# Mutating a minibinder against a tail fiber protein

The target is a tail fiber protein: MALNNFSNANFVFSLNGRVISDWGEAANPCNEEPMSPKATMRKGQGGNAVALDHPNPGRRVTLSLNPGGNDSAYVQGLFNSNAVVTCSKQQIGTLEAAVGTEGRIVNDGPVGRGGATNITDDVYIIEFNTWSGSKGG

The starting minibinder, our first reference, is: SDKYPGISDEDLKAFKKQLKESKKRMSKKDLEKLKKIFEDILEDLKENGASDLAIEIVEITLEELFN

Folding the sequences together gives this model.
Amino acid sequence: MALNNFSNANFVFSLNGRVISDWGEAANPCNEEPMSPKATMRKGQGGNAVALDHPNPGRRVTLSLNPGGNDSAYVQGLFNSNAVVTCSKQQIGTLEAAVGTEGRIVNDGPVGRGGATNITDDVYIIEFNTWSGSKGG
Amino acid sequence: SDKYPGISDEDLKAFKKQLKESKKRMSKKDLEKLKKIFEDILEDLKENGASDLAIEIVEITLEELFN
Repeated sequence: MALNNFSNANFVFSLNGRVISDWGEAANPCNEEPMSPKATMRKGQGGNAVALDHPNPGRRVTLSLNPGGNDSAYVQGLFNSNAVVTCSKQQIGTLEAAVGTEGRIVNDGPVGRGGATNITDDVYIIEFNTWSGSKGG
Repeated sequence: SDKYPGISDEDLKAFKKQLKESKKRMSKKDLEKLKKIFEDILEDLKENGASDLAIEIVEITLEELFN
């Protein structure tokens, strides 16, 4: 199980103060991406300066957790209670670190959306309005 | 916990343990750069009025990695 070795320890991730460690089989079990581009315009001085000096893209984090584990149950509880969440992520070796705030778990995985498989990772999508940090070194 | 009211004693213990283990696998130079990154994050959080929990998480991180 590749995620049970130091690849699981290649980053530290917490959600509302709880360290999440029961990562599933997905290759990127804690994936983050901008919800919208911070700057989509090229040479924004001429044509697109109106739109995009500094857009405030939120951040989407997708967690893939071992199905039915304690970490998955914890995250499900946050989803069920509509909790406002804060996360922290510290990557080892790349100097990537960030804190996301004003987050909400917006999707509790494929089981609630169709196409879910009960033998695969429990997947949660969390969208954060505020993201502070460095994305790599 | 008493010092970090938004975080249970159990969660705090687990968080500290993971931070200590990650610290062992970083060079002193990488830790110094990471300290700067988290200090900047803390400043951003305070300037933007972030929740007590967000600030607590960063303060725990700074304490365990650098003290």

All structures and binding changes here are computed predictions, not lab measurements.

## A14L and A54G

Binder A14 grazes the target's V19, and binder A54 grazes its T86 and T101. What happens when the first alanine grows to leucine and the second shrinks to glycine?

Result: Predicted binding is about the same, so the reference stays. L14 rests against target V19, but binder Q18 loses that contact. Gains and losses across the interface may simply cancel.

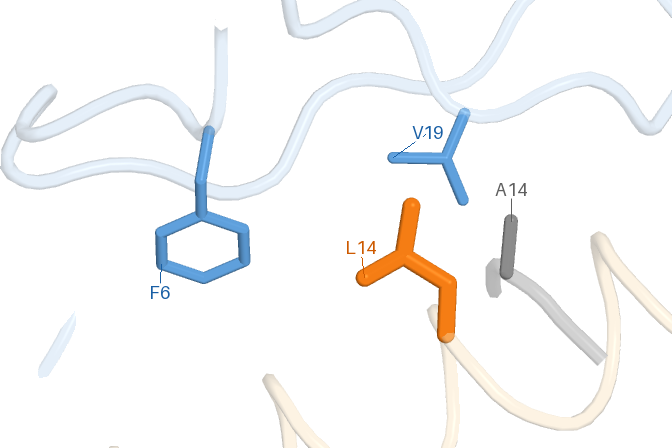
A14L beside target F6 and V19, with the old side chain gray, the new one orange and target residues blue. Throughout, dashed lines are the polar contacts of just the one model drawn; the text counts only contacts that most of the models share.

## L34H and L45S

In the binder's second helix, L34 touches target Q90 and L45 touches target V99. How do polar replacements fare?

Result: The mutant comes out far behind in the prediction, with no reliable placement on the target. One or both sites probably need a greasy side chain, since burying a polar group costs energy unless it finds a hydrogen-bond partner.

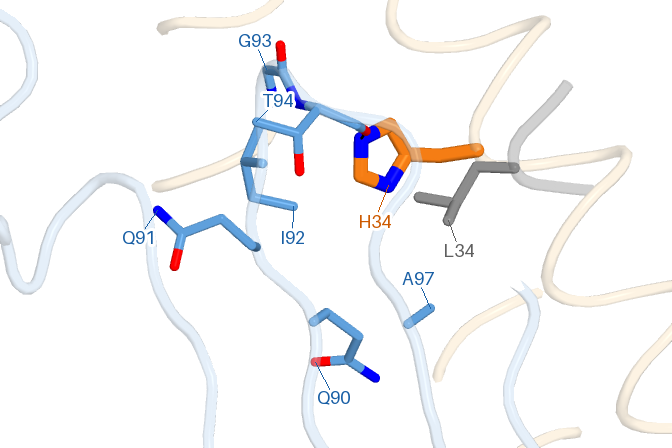
L34H near target Q90, I92 and A97.

## S22A and A54G

Binder S22, in the first helix, hydrogen-bonds to target Q90 and touches target I92. What if it loses its hydroxyl while the lightly engaged A54 becomes glycine?

Result: This pair is expected to hurt, and its position on the target is uncertain. Suspicion falls on S22A, since A54G is tolerated alongside A14L, but neither mutation is tested alone.

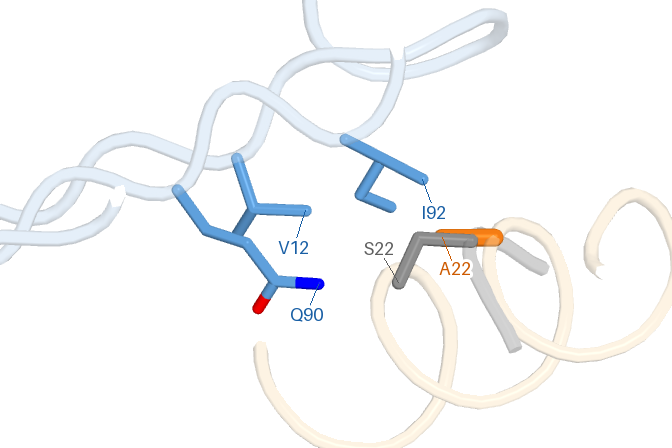
S22A with target V12, Q90 and I92.

## R25K and M26L

Binder R25 hydrogen-bonds to the backbone of target A9 and leans on target I92. Its loop neighbor M26 brushes target Q90 and I92. Do two conservative swaps matter?

Result: The mutant is predicted to bind worse and yields no dependable complex. Lysine keeps the charge, so arginine's reach or methionine's flexibility may be what is missing.

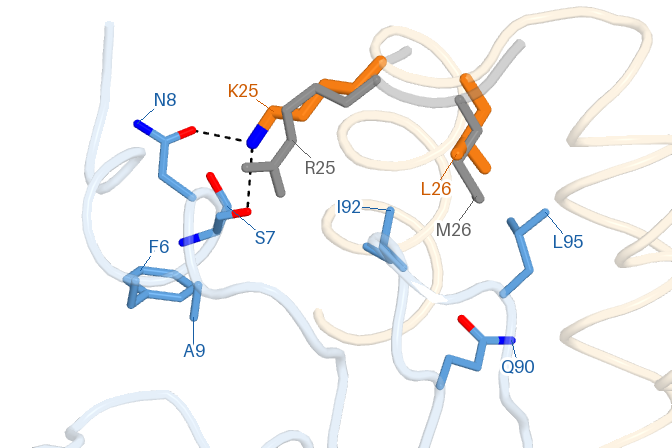
R25K and M26L near target A9, Q90 and I92.

## F15L and F38W

Binder F15, in the first helix, covers target V12, S14 and V19. Binder F38, in the second, lies against target Q90 and A97. What comes of shrinking one and enlarging the other?

Result: The mutant comes out far ahead in the prediction and becomes the reference. W38 hydrogen-bonds to target Q90 and spans target A97 and V99, while L15 keeps only target V19. Binder S22 gives up its bond to Q90, and binder I57 leaves target T86.

Tryptophan plausibly suits these target strands because it offers a broad ring to the nonpolar residues and an NH to the glutamine. The gain, though, belongs to the pair.

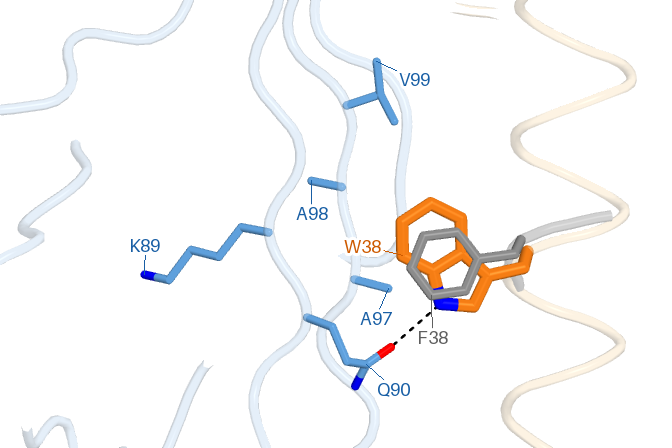
F38W against target Q90, A97 and V99.

## R25I and I57H

Binder R25 still meets the target's A9 backbone and I92, while I57, in the binder's third helix, sits on target G17. Can the first turn nonpolar and the second polar?

Result: Predicted binding is far worse, and no clear docking emerges. Isoleucine cannot make arginine's side-chain hydrogen bond, and histidine may fit poorly over the glycine. Either could contribute.

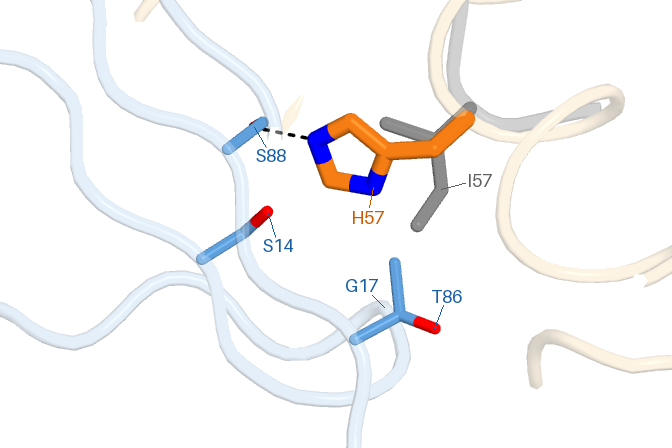
I57H near target S14, G17, T86 and S88.

## L15F and I57F

Binder L15 touches target V19, and binder I57 touches target G17. What does phenylalanine do at both positions?

Result: The two rings are expected to hurt badly, and the new contacts cannot be trusted. Both sites stay hydrophobic, which suggests a problem of shape. Restoring F15 may also undo part of the earlier gain.

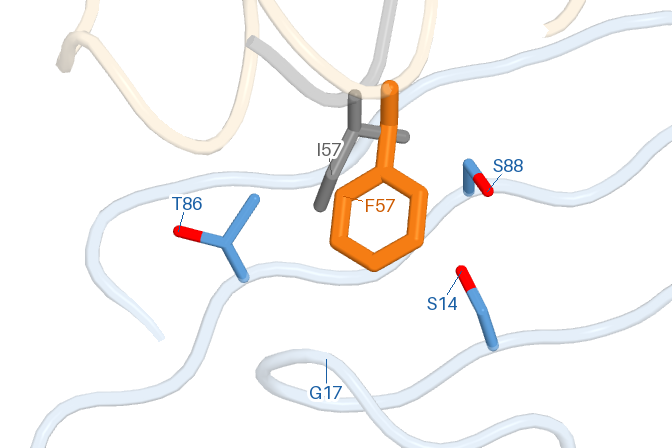
I57F near target S14, G17, T86 and S88.

## I57A and L65A

Along the binder's third helix, I57 rests on target G17 and L65 just reaches target Q90. What if both are cut back to alanine?

Result: In the prediction, the mutant falls far behind and finds no convincing seat. The lost bulk may have supported the interface, the binder's own helical bundle, or both.

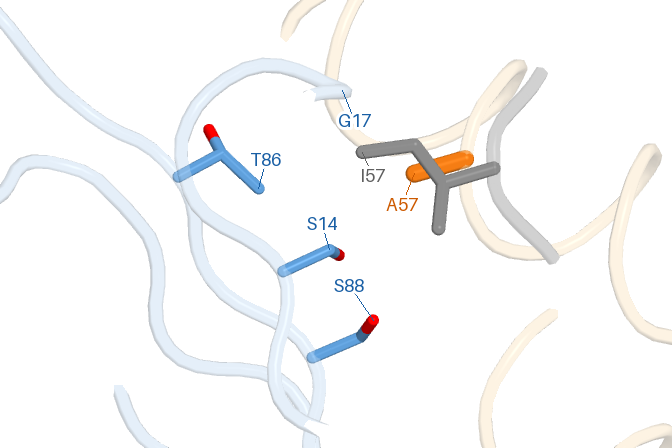
I57A near target S14, G17, T86 and S88.

## L15V and M26R

Binder L15 contacts target V19, and binder M26 skims target Q90 and I92. How does a smaller residue at 15 combine with a charged one at 26?

Result: The prediction is roughly level, and the reference is kept. V15 still touches target V19, and R26 hydrogen-bonds to target Q90 and the backbone of target Q91 and T94. However, binder W38 and R25 lose their hydrogen bonds, so the new bonds may merely replace old ones.

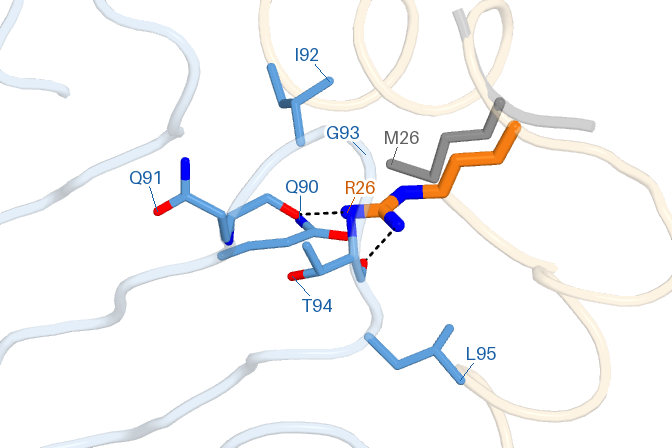
M26R beside target Q90 through L95.

## I41Y and L53A

Binder I41, in the second helix, bridges target strands at A97 to V99 and at S132 and G133. Binder L53 touches target N16. What follows from enlarging the first and trimming the second?

Result: This mutant is predicted to bind far worse, with its placement unresolved. Tyrosine may be too large for that spot, and alanine may fall short of target N16.

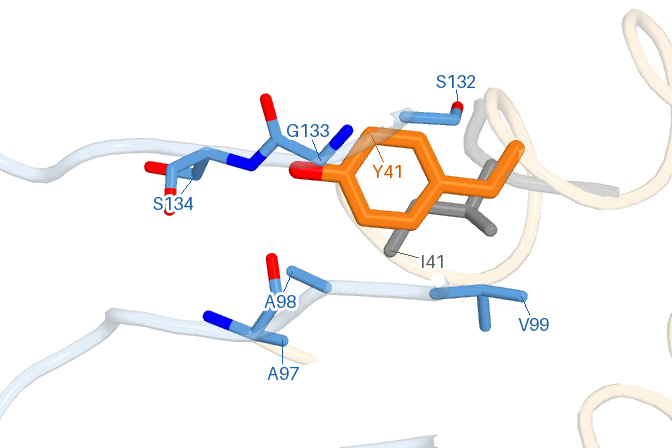
I41Y laid onto the reference pose, near target A97, V99 and S132.

## D11I and A54W

Binder D11 lies against the target loop at G17 and R18, while binder A54 is just within reach of target T86 and T101. What does more hydrophobic surface bring?

Result: It comes out far behind in the prediction, without a credible complex. Removing aspartate may forfeit an attraction to target R18, and tryptophan may not fit where alanine does.

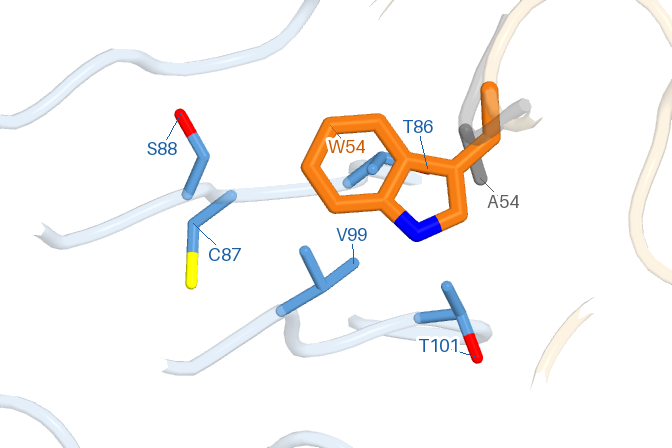
A54W laid onto the reference pose, near target T86, V99 and T101.

## I41F and A54L

Binder I41 sits across the target strands around A97 and S132, and binder A54 lightly meets target T86 and T101. Is there room for phenylalanine and leucine?

Result: The pair is expected to hurt greatly, leaving the binding geometry in doubt. Crowding is a reasonable guess, as the earlier mutants that enlarge either position also fare poorly.

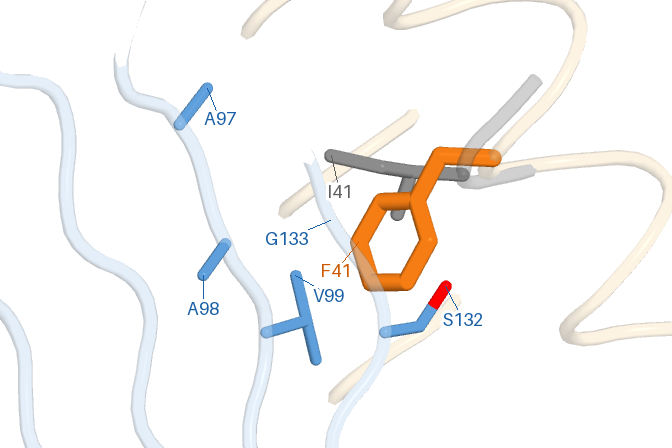
I41F laid onto the reference pose, near target A97, V99 and G133.

## K33M and L65F

Binder K33, in the second helix, touches target L95, while binder L65 has only a glancing contact with target Q90. How do methionine and phenylalanine compare?

Result: The mutant is predicted to bind better and takes over as the reference. M33 keeps the contact with target L95, F65 settles against target Q90, and binder D44 packs closer to target S132. An uncharged chain probably suits the leucine, and the ring may fill space beside the glutamine, but their shares cannot be separated.

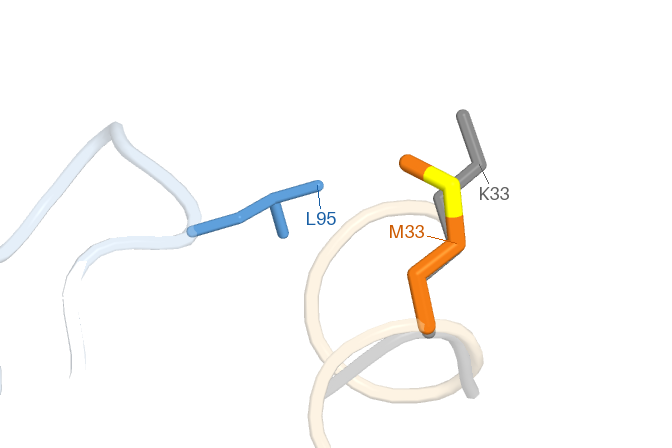
K33M next to target L95.

## L15K and I57S

Binder L15 and I57 meet the same target loop, at V19 and G17 respectively. Will that loop take a lysine and a serine?

Result: Modelled binding drops sharply, and the binder has no well-defined position. The loop likely prefers nonpolar partners, though the mutations could also weaken the binder's fold.

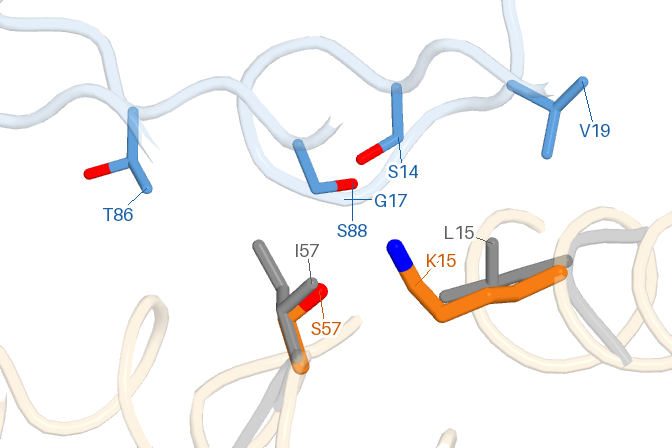
L15K and I57S laid onto the reference pose, near target G17 and V19.

## L34V and I41Q

Binder L34 now touches target Q90 and L95, and binder I41 covers target A97, V99, S132 and G133. What if one gets shorter and the other polar?

Result: The prediction puts this mutant far behind, with no trustworthy contacts to inspect. Glutamine would bring an amide onto a largely nonpolar patch, and valine may lack leucine's reach.

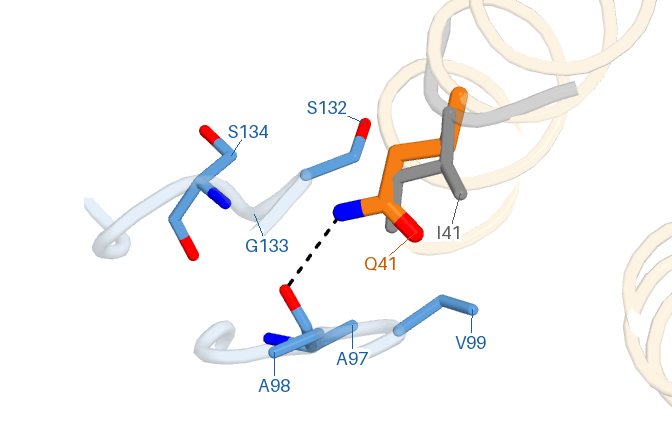
I41Q with target A97, V99, S132 and G133.

## M26L and L34S

In the reference, binder M26 rests on target Q90 and I92, and binder L34 on target Q90 and L95. Can leucine and serine stand in?

Result: These mutations are expected to hurt. L26 makes no lasting contact with the target, and S34 only grazes target Q90 and L95. Binder W38 gains packing against Q90, apparently too little to compensate.

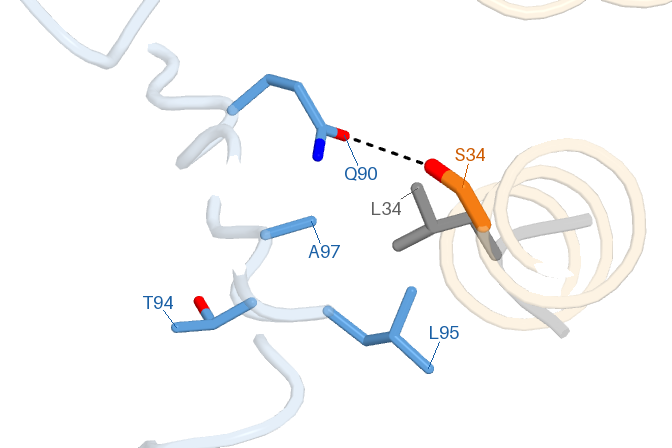
L34S near target Q90, T94, L95 and A97.

## S22F and M26K

Binder S22 touches target I92, and binder M26 touches target Q90 and I92. What do a ring and a positive charge do here?

Result: The mutant comes out behind in the prediction. F22 spreads over target Q90, Q91 and I92, and K26 hydrogen-bonds to the backbone of target I92 and T94. Meanwhile, binder R25 loses a hydrogen bond to target N10, and binder F65 leaves Q90. The newcomers may displace more useful interactions.

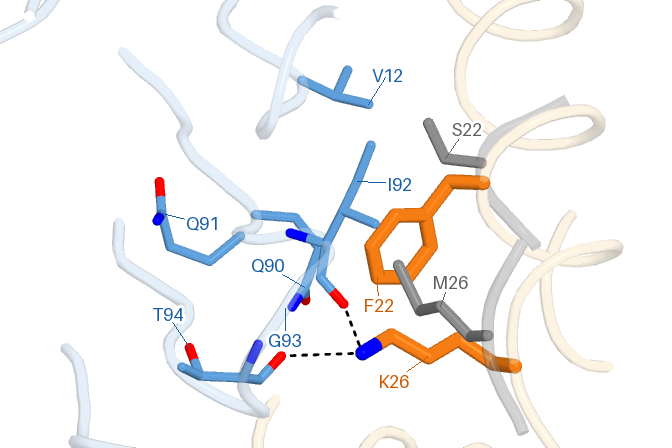
M26K and S22F near target Q90, Q91, I92 and T94.

## D30N and N48K

Toward opposite ends of the binder's second helix, D30 touches target L95 and N48 has no consistent target partner. What happens with asparagine and lysine?

Result: The pair is expected to help, and this mutant becomes the reference. N30 keeps target L95 and hydrogen-bonds to the backbone of target G93. K48 bonds to the backbone of target W131, and binder L45 gains a contact with target S132.

Both new side chains can donate hydrogen bonds to backbone carbonyls, which may secure the helix ends without disturbing the middle. Either mutation or both could be responsible.

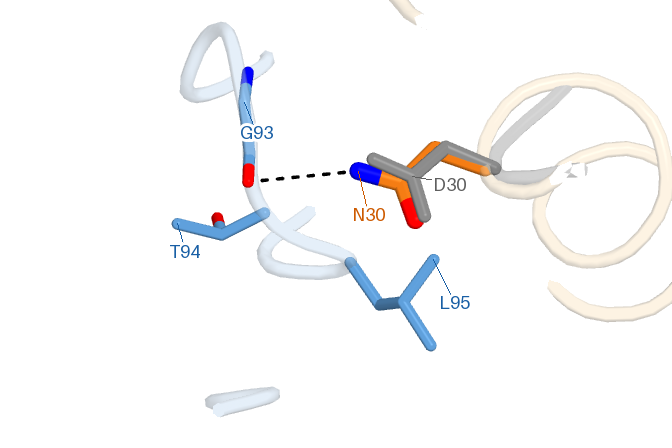
D30N beside target G93, T94 and L95.

## L15F and L34F

Binder L15 sits on target V19, and binder L34 on target Q90 and L95. How does the design respond when both become phenylalanine?

Result: It is predicted to bind far worse. F15 adds target V12 and F34 adds target E96 and A97, but binder W38 loses its hydrogen bond to target Q90, and binder M26 loses its contact there. The rings may upset the arrangement around that glutamine, even while touching more of the target.

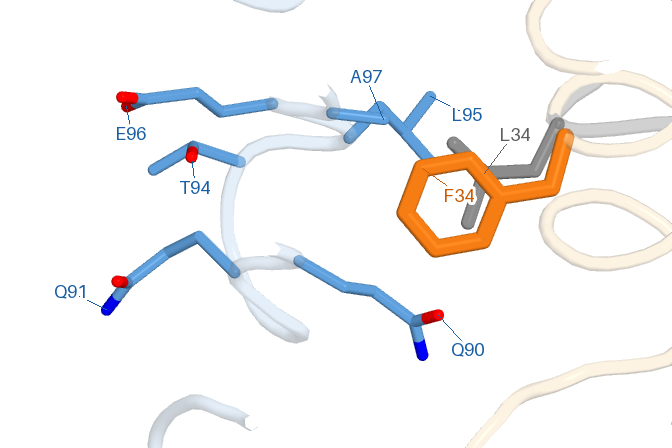
L34F near target Q90, L95, E96 and A97.

## The resulting design

The best design carries F15L, D30N, K33M, F38W, N48K and L65F. It has a confidently modelled interface and is predicted to bind far better than the start.

Its sequence is: SDKYPGISDEDLKALKKQLKESKKRMSKKNLEMLKKIWEDILEDLKEKGASDLAIEIVEITLEEFFN

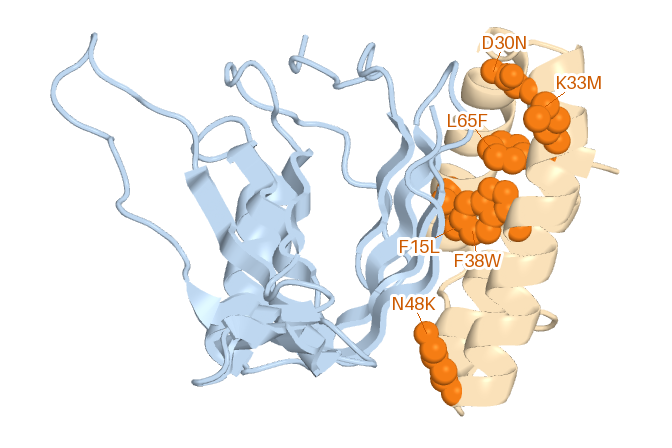
The whole final complex, with the target pale blue, the binder pale orange and side chains that differ from the start as orange spheres.

## What this target wants from a binder

Because the mutations come in pairs, preferences at single positions are inferences. The predictions favor a second helix with a hydrophobic face, made of binder M33, L34, I37, W38, I41 and L45, laid across target L95, A97, V99 and the strand around S132. Target Q90 is a focal point, hydrogen-bonded by binder W38 and surrounded by binder M26, L34 and F65.

Around that core, they favor polar side chains that find partners: binder R25 with target N10, binder D44 with target S132, and binder N30 and K48 with the target backbone. A modest aliphatic residue at binder position 15 suits target V19, and position 54 appears best kept small. Isoleucine is the safest choice at 57, since every mutant replacing it falls far behind, although the final contacts do not explain why.

The predictions disfavor polar or aromatic replacements at binder positions 15, 34 and 41, and shorter side chains at 34. They also give no reward for extra contacts that come at the expense of the binder's W38 hydrogen bond or F65 packing at target Q90.